A tryptophan lay among the mostly helical residues of the site addressed here, on a DUF721 domain-containing protein from Desulfobacterales. The binder was a nanobody (VHH) of 126 residues. All structures and binding effects described here were inferred by computation, and none was observed experimentally.

Target sequence: MDHIKSIVQDVLKKYSAANKSDIFEICNIWESVVGKTIAQDSRPWKLKGNALEVRVSNASWTQQLTFLKADIIQKLNDRIGEKSIENIRFSVGHIPESS

Starting nanobody: QVQLVESGGGLVQAGGSLRLSCAVSGRISSINVVGWFRQAPGKEREFVAGITWVGGSTYVADSAKGRFTISRDNAKNSVYLQMDSLKPEDTALYYCAASLDLLQLLRPRPESYDYWGQGTQVTVSS

Modelled complex:
């Protein structure tokens, strides 16, 4: 295994160990859960306890996604295979670039 | 792929009731929304009601509120449209459709639904 790749993986694992171990999985499945339209203007940011924080590009998304919150949570938990998410909080802000 | 098969259409008197069924099969884990659309002769296809596949949230068009109810039977992978207090203007070909896009519950557009049934005719006589 490449030494540099191993170091990067160790840093990401350590960074995610507290509250972010599942955020990469959630980001990877996000579009399949909500669909392309929603995914273009929203992005999971972090998992704080059992609450998922999702950034949206504008306030109109907050209203619509709040209506769909229970559906999103149920589908996320079904895909994860356990009931790890109990709430979603939406905030308007810059959508971070995917790396 | 997803297949949708409608049934339950027919001829009914004004004020009567019908229950439409939509059996859903195939790769159903990819579906987010199942909706009913209708198309009267010479008119564009219009949304009637929708339900989210997993959570069961519903949205009903204004023309059908208080008269139509959408529901889902998880055991049978079926969606139902209960139509009460039917009017002659409800006469149309009714389509079941499914979308991979959760937003299509709230902002339904026919062109954004990915799978369609063959349609079932509902005729309401005066």
């Amino acid at each position: 295994m490449d030494h540099i790749k191993s170091i990067v993986q160790d840093v990401l694992k350590k960074y995610s160990a507290a509250n972010k171990s599942d955020i990469f999985e959630i980001c990877n499945i996000w579009e399949s859960v909500v669909g392309k339209t929603i995914a273009q203007d929203s992005r999971p940011w972090k998992l704080k306890g059992n609450a998922l924080e999702v950034r949206v590009s504008n306030a109109s998304w907050t209203q619509q996604l709040t209506f769909l919150k229970a559906d999103i949570i149920q589908k996320l938990n079904d895909r994860i295979g356990e009931k790890s998410i109990e709430n979603i909080r939406f905030s308007v802000g810059h959508i971070p670039e995917s790396s | 792929q997803v297949q949708l098969v409608e049934s339950g259409g027919g001829l009914v008197q004004a004020g009567g009731s019908l229950r439409l069924s939509c059996a859903v099969s195939g790769r159903i884990s990819s579906i987010n929304v199942v909706g009913w659309f209708r198309q009267a002769p010479g008119k564009e296809r219009e949304f009637v009601a929708g339900i989210t596949w997993v959570g069961g949230s519903t949205y009903v068009a204004d023309s059908a509120k208080g008269r139509f109810t959408i529901s889902r039977d998880n055991a049978k992978n079926s969606v139902y449209l209960q139509m009460d207090s039917l009017k002659p203007e409800d006469t149309a070909l009714y389509y079941c459709a499914a979308s991979l896009d959760l937003l299509q519950l709230l902002r339904p557009r026919p062109e954004s639904y990915d799978y369609w049934g063959q349609g079932t005719q509902v005729t309401v006589s005066s």

Residues were numbered sequentially along each chain, without an antibody numbering scheme. The nanobody's CDR3 loop reached that tryptophan, target W61, along with V34, T37, I38, Q64, F67, L68 and I72. Its CDR2 met target D71, Q74 and K75, and its CDR1 met V33 and K75. Every mutation below was made in the binder, and each design was built on and compared with the best one up to that point, called the parent sequence.

## Design 1: L106->A

In CDR3, L106->A replaced a leucine that rested against target Q64, F67 and L68. Its predicted effect on binding, judged against the parent sequence, was a large reduction. No reliable pose emerged. Alanine's methyl group was probably too short to cover this largely nonpolar patch, and the leucine was kept.

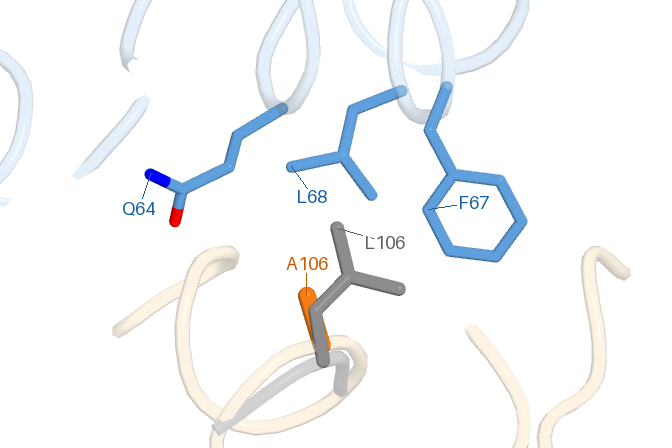
L106->A beside target Q64, F67 and L68, with the old side chain gray, the new one orange and target residues blue. Only one of the repeated predictions is pictured each time, with dashes for its possible hydrogen bonds; some don't hold up in repeat predictions, and the text doesn't count them.

## Design 2: L105->N

The neighbouring CDR3 leucine, changed by L105->N, had leaned on target F67. Under this variant, interaction with the target was predicted to be strongly disfavoured, and it was set aside. The complex could not be modelled with confidence, but a polar amide would likely be a poor substitute for hydrocarbon beside a phenyl ring.

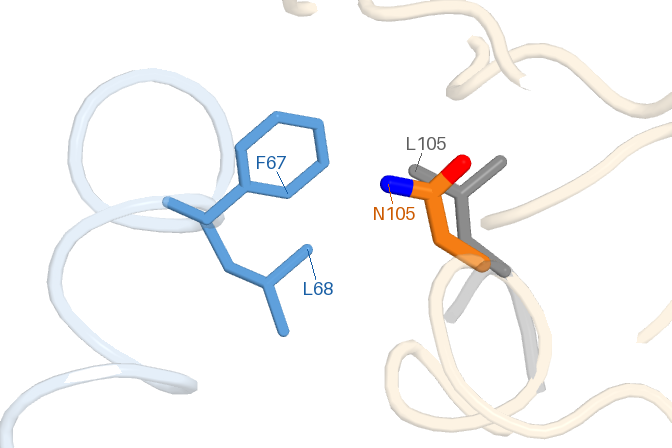
L105->N with target F67 and L68.

## Design 3: L106->Y

L106->Y put an aromatic ring where leucine had met target Q64, F67 and L68. The variant was expected to leave the nanobody less able to bind, so the parent sequence stood. Its placement on the target was uncertain. Together with the alanine result, this suggested a space suited to leucine's size and shape, which a long, rigid phenol fitted poorly.

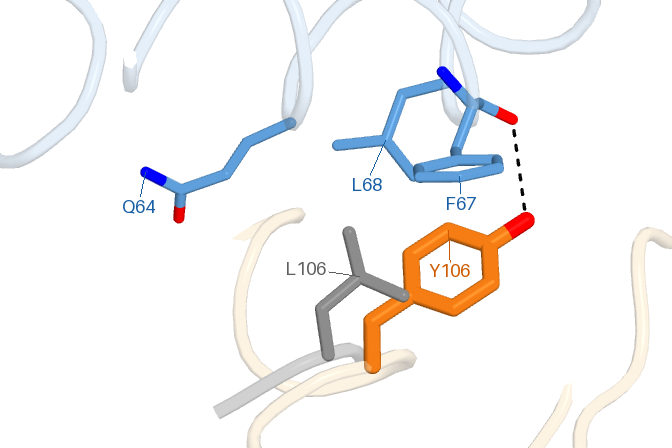
L106->Y with target Q64, F67 and L68.

## Design 4: V54->K

In CDR2, V54->K replaced a valine that lay against target Q74 and K75 and hydrogen-bonded to Q74 through its backbone. The computed effect on binding was negative. The lysine formed a salt bridge with target D78 but gave up the valine's contacts. An exposed ion pair may have been poor compensation for that close fit, especially with the like charge of target K75 nearby. Valine was retained.

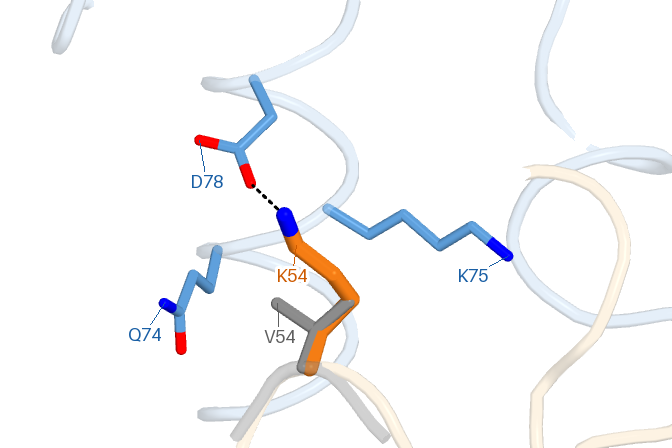
V54->K with target Q74, K75 and D78.

## Design 5: N32->Y and T52->S

N32->Y altered a CDR1 asparagine that hydrogen-bonded to target K75 and the backbone of V33. T52->S altered a CDR2 threonine that sat against target D71 and hydrogen-bonded to it. With both in place, the nanobody was predicted to bind far worse, and neither was adopted. No dependable pose was found. Crowding by the tyrosine or loss of the threonine's methyl group could have contributed, but their effects could not be separated.

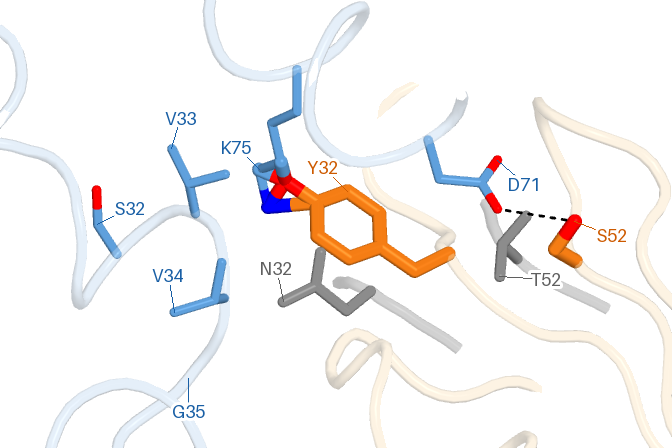
N32->Y and T52->S with target S32, V33, V34, G35, D71 and K75.

## Design 6: N32->W

N32->W changed only the asparagine that had bonded to target K75 and the V33 backbone. Against the parent sequence, the modelled effect on binding was a reduction, and the mutation was dropped. The model did not settle on a trustworthy arrangement. The bulky indole may have lacked room between the target's helices.

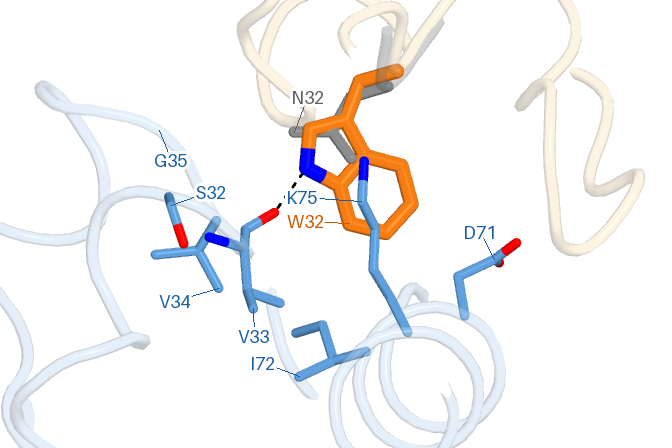
N32->W with nearby target residues, including V33, V34, D71 and K75.

## Design 7: L103->I and L105->W

L103->I reshaped a CDR3 side chain that touched target T37, I38 and W61, while L105->W enlarged the one beside target F67. Under this pair, the interaction was predicted to be disfavoured, leaving the parent sequence unchanged.

Binder W105 reached both F67 and L68, but binder I103 kept only T37 and I38. Elsewhere, binder V54 gained contact with target D71 and moved its backbone hydrogen bond there from Q74, and binder S57 bonded to the F67 backbone. Binder N32 lost its bond to V33, and binder T52 its snug fit against D71. These scattered changes suggested that the whole nanobody had shifted, although this design alone could not show which mutation was responsible.

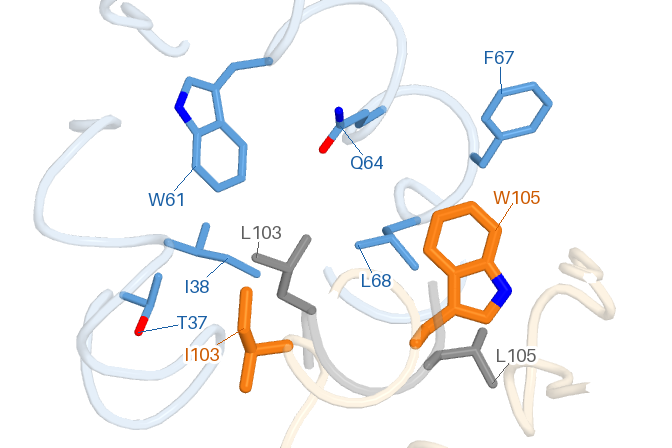
L103->I and L105->W with target T37, I38, W61, Q64, F67 and L68.

## Design 8: L103->I

L103->I was next made alone, at the leucine adjoining target T37, I38 and W61. The variant was expected to leave the nanobody better able to bind, and it became the parent sequence.

Isoleucine kept those contacts and added target Q64. Binder D101 also gained a hydrogen bond to the backbone of target T37, and binder L102 reached target I38. Branching closer to the backbone may have seated this stretch of CDR3 more closely. The result also pointed to W105 as the liability in design 7.

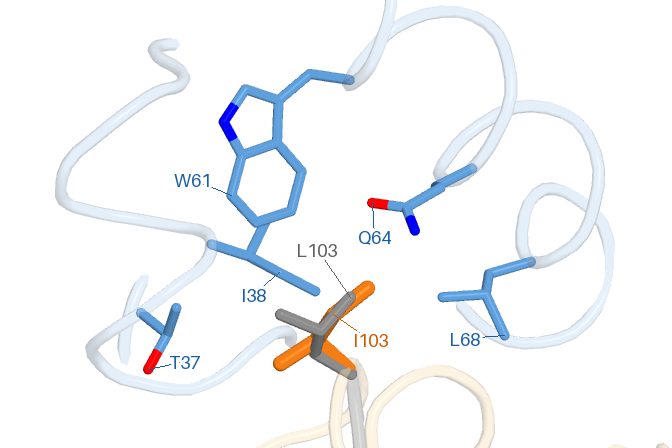
L103->I with target T37, I38, W61, Q64 and L68.

## Design 9: S57->E and L102->Q

S57->E replaced a CDR2 serine hydrogen-bonded to target D71. L102->Q replaced a CDR3 leucine nestled among target V34, I38, L68 and I72, whose backbone bonded to that of V34. The predicted effect on binding was strongly negative, and the pair was discarded. No convincing pose was obtained. Glutamate could have repelled D71, and glutamine would have brought a polar amide into a hydrophobic pocket; either or both might have been the cause.

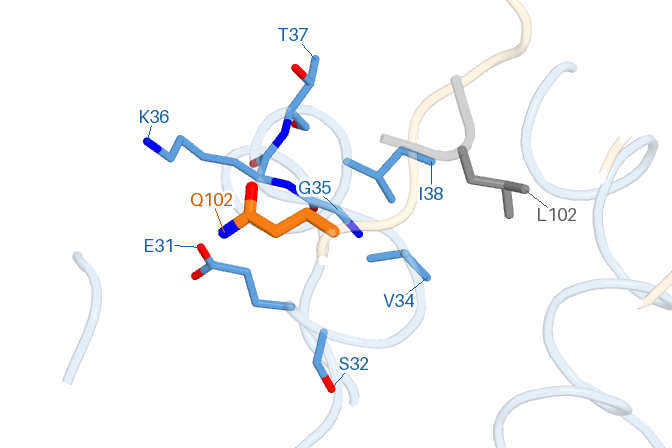
L102->Q, laid onto the earlier design's pose, with target residues including V34, G35, T37 and I38.

## Design 10: S30->F

In CDR1, S30->F replaced a serine that only grazed target K75. With phenylalanine in place, the nanobody was predicted to bind about as well as before, and the parent sequence was kept. The ring likewise made only glancing contact with K75, while binder V54 lost its bond to target Q74 and its contact with K75. Position 30 seemed too peripheral for the added bulk to matter much.

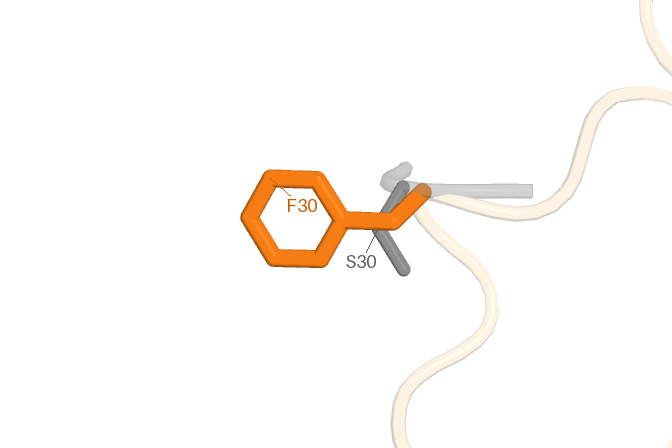
S30->F, with no target residue close enough to be drawn.

## Design 11: D101->L

D101->L removed a CDR3 aspartate that lay against target G35 and T37 and hydrogen-bonded to both the side chain and backbone of T37. The computed effect on binding, relative to the parent sequence, was a large reduction, so aspartate stayed.

Leucine merely brushed G35. Binder N32 lost its bond to target V33, and binder V54 its hold on Q74 and K75, while binder S57 bonded to the F67 backbone and binder L102 touched D71. Without a side chain able to hydrogen-bond to T37, the nanobody apparently slipped from its earlier position.

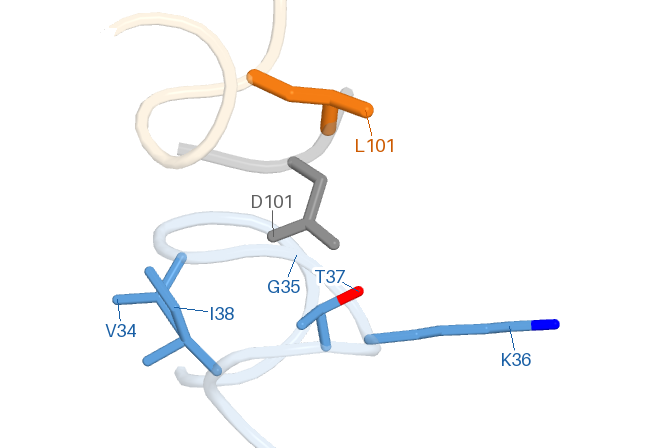
D101->L with target V34, G35, K36, T37 and I38.

## Design 12: L105->Q

L105->Q changed a leucine that, in this parent sequence, only skimmed target F67 and L68. Under the variant, interaction with the target was predicted to be heavily disfavoured, and it was not carried forward.

Glutamine settled against L68, but binder I103 lost target Q64 and binder V54 lost its bond to Q74. The leucine's light contacts did not explain so large an effect. As with asparagine earlier, a polar group may have suited this nonpolar edge poorly, or the leucine may have helped to shape CDR3.

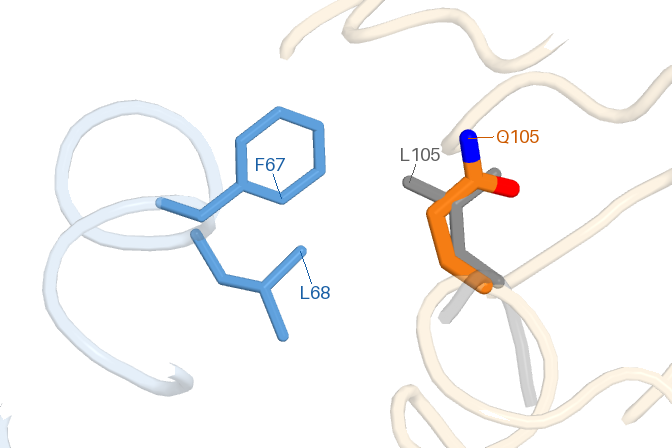
L105->Q with target F67 and L68.

## Design 13: S30->W

S30->W returned to the serine at the fringe of target K75. The variant was expected to leave the nanobody about as able to bind as the parent sequence, which was retained. Tryptophan came to rest on target S32, but covering a small polar residue at the rim probably offered little.

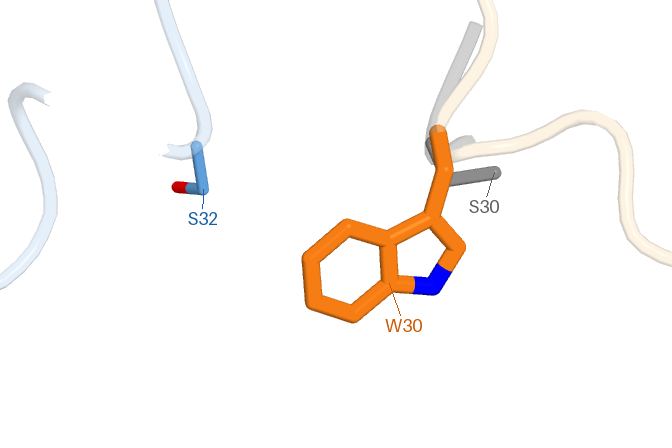
S30->W with target S32.

## Design 14: D101->N

D101->N preserved the size but removed the charge of the aspartate that touched target G35 and bonded to T37. The modelled effect on binding was sharply negative, and the mutation was rejected.

Asparagine bonded to the backbone of target K36 in place of the aspartate's contacts, and binder L102 lost target I38. Taken with the leucine variant, this implied a need for the carboxylate itself. It could accept hydrogen bonds from both the hydroxyl and backbone of T37, near the start of a helix, where negative charge is generally welcome.

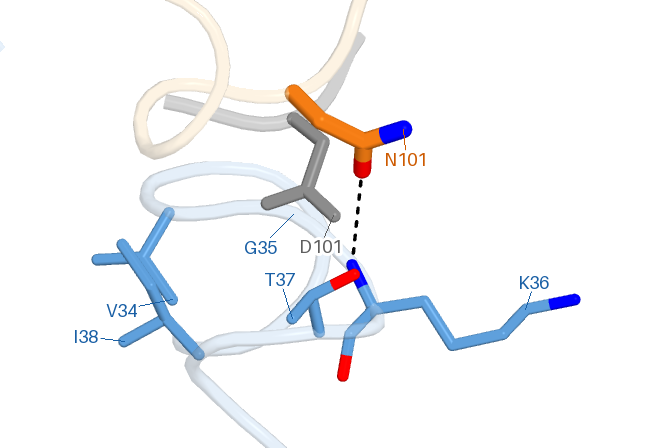
D101->N with target V34, G35, K36, T37 and I38.

## Design 15: L106->V

L106->V shortened the side chain lying across target Q64, F67 and L68. With valine in place, the nanobody was predicted to bind worse, and leucine was again kept.

Valine held Q64 and F67 but fell short of L68, which binder L105 now contacted. Binder L102 lost target I38, and binder V54 its bond to Q74. Hydrophobicity alone seemed insufficient at a position where alanine, valine and tyrosine had all trailed leucine.

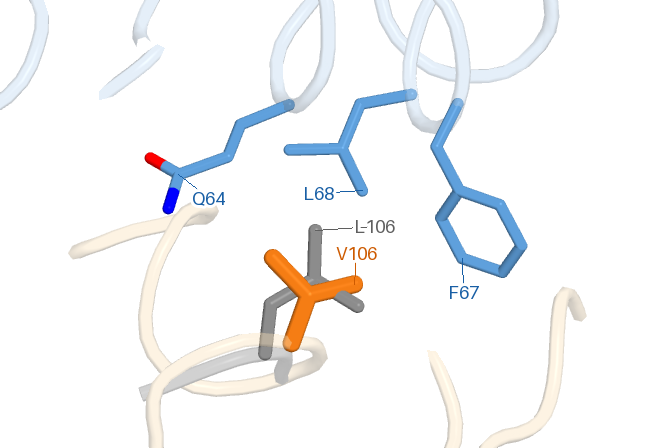
L106->V with target Q64, F67 and L68.

## Design 16: N32->L and V54->T

N32->L replaced the asparagine bonded to target K75 and the V33 backbone. V54->T added a hydroxyl in place of a methyl on the valine beside target Q74 and K75. Judged against the parent sequence, the predicted effect on binding was an improvement, and this design became the new parent sequence.

Binder L32 exchanged the hydrogen bonds for nonpolar contact with target V33 and V34. Binder T54, similar in shape to valine, preserved the contacts with Q74 and K75 and the backbone bond to Q74. Leucine may have covered the valines without the bulk of an aromatic ring, but neither mutation was tried alone, so the gain belonged to the pair.

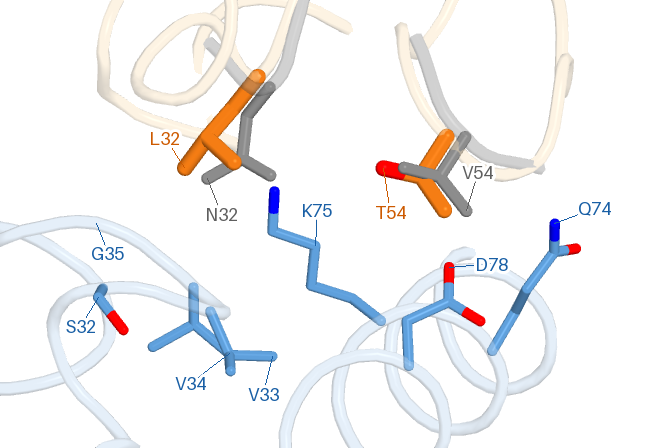
N32->L and V54->T with target residues including V33, V34, Q74, K75 and D78.

## Design 17: L102->T

L102->T altered the leucine enclosed by target V34, I38, L68 and I72 and joined to V34 by a backbone hydrogen bond. Under this variant, the interaction was computed to be strongly disfavoured, and the parent sequence stood.

Threonine kept that bond and added another to the V34 backbone, yet no longer reached I72. Binder T54 also lost target K75, and binder I103 lost Q64. The extra hydrogen bond apparently could not repay a less completely filled hydrophobic pocket.

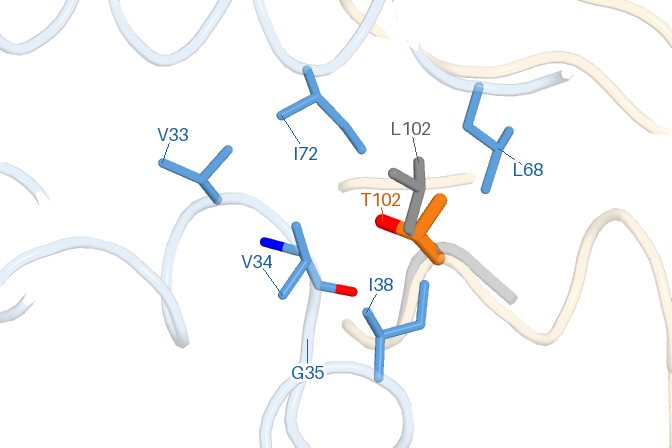
L102->T with target V33, V34, G35, I38, L68 and I72.

## Design 18: S57->T

S57->T added a methyl group to the serine hydrogen-bonded to target D71. The variant was expected to leave binding essentially unchanged, and it was not adopted. Threonine kept the bond and touched target F67, while binder R107 gained contact with target W61. The hydroxyl shared by serine and threonine probably mattered more than these additions.

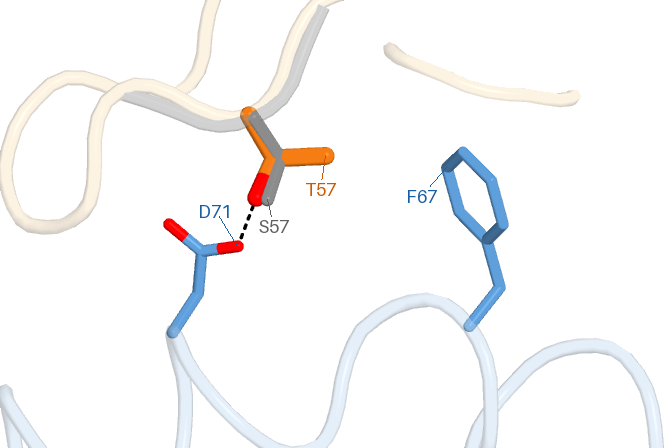
S57->T with target F67 and D71.

## The resulting nanobody

The best sequence overall was that of design 16, carrying N32->L, V54->T and L103->I. It was predicted to bind far better than the starting nanobody, and its interface was modelled with confidence.

Final nanobody: QVQLVESGGGLVQAGGSLRLSCAVSGRISSILVVGWFRQAPGKEREFVAGITWTGGSTYVADSAKGRFTISRDNAKNSVYLQMDSLKPEDTALYYCAASLDLIQLLRPRPESYDYWGQGTQVTVSS

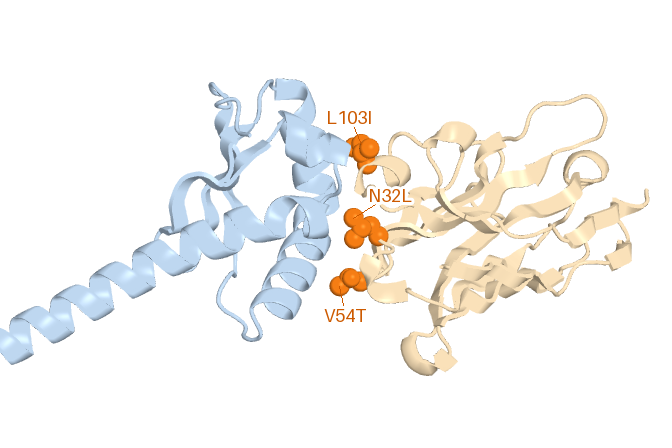
The whole final complex, with the target pale blue, the binder pale orange and the side chains that differ from the start as orange spheres.

## What the predictions favoured

The predictions favoured a closely fitted, aliphatic CDR3. Binder L102 filled the pocket of target V34, I38, L68 and I72, binder I103 spanned T37, I38, W61 and Q64, and binder L106 covered Q64, F67 and L68. Leucine was also preferred at binder position 105, despite its light contact. Beside this core, binder position 101 called for aspartate to engage target T37, with neither asparagine nor leucine an adequate substitute.

Around the core, the favoured design had leucine at binder position 32, against target V33 and V34, together with a compact threonine at 54, against Q74 and K75. Target D71 was met by the hydroxyls of binder T52 and S57 (threonine served about equally at 57) and by the backbone of binder G55. Binder R107 bonded to target Q64, although neither it nor G55 was varied. Binder position 30 tolerated large rings without benefit.

The predictions argued against polar side chains at binder positions 102 and 105, smaller ones at 106, and bulky aromatics at 32, 105 and 106. They also argued against trading a close fit for a new salt bridge or hydrogen bond, as lysine did at 54 and threonine at 102.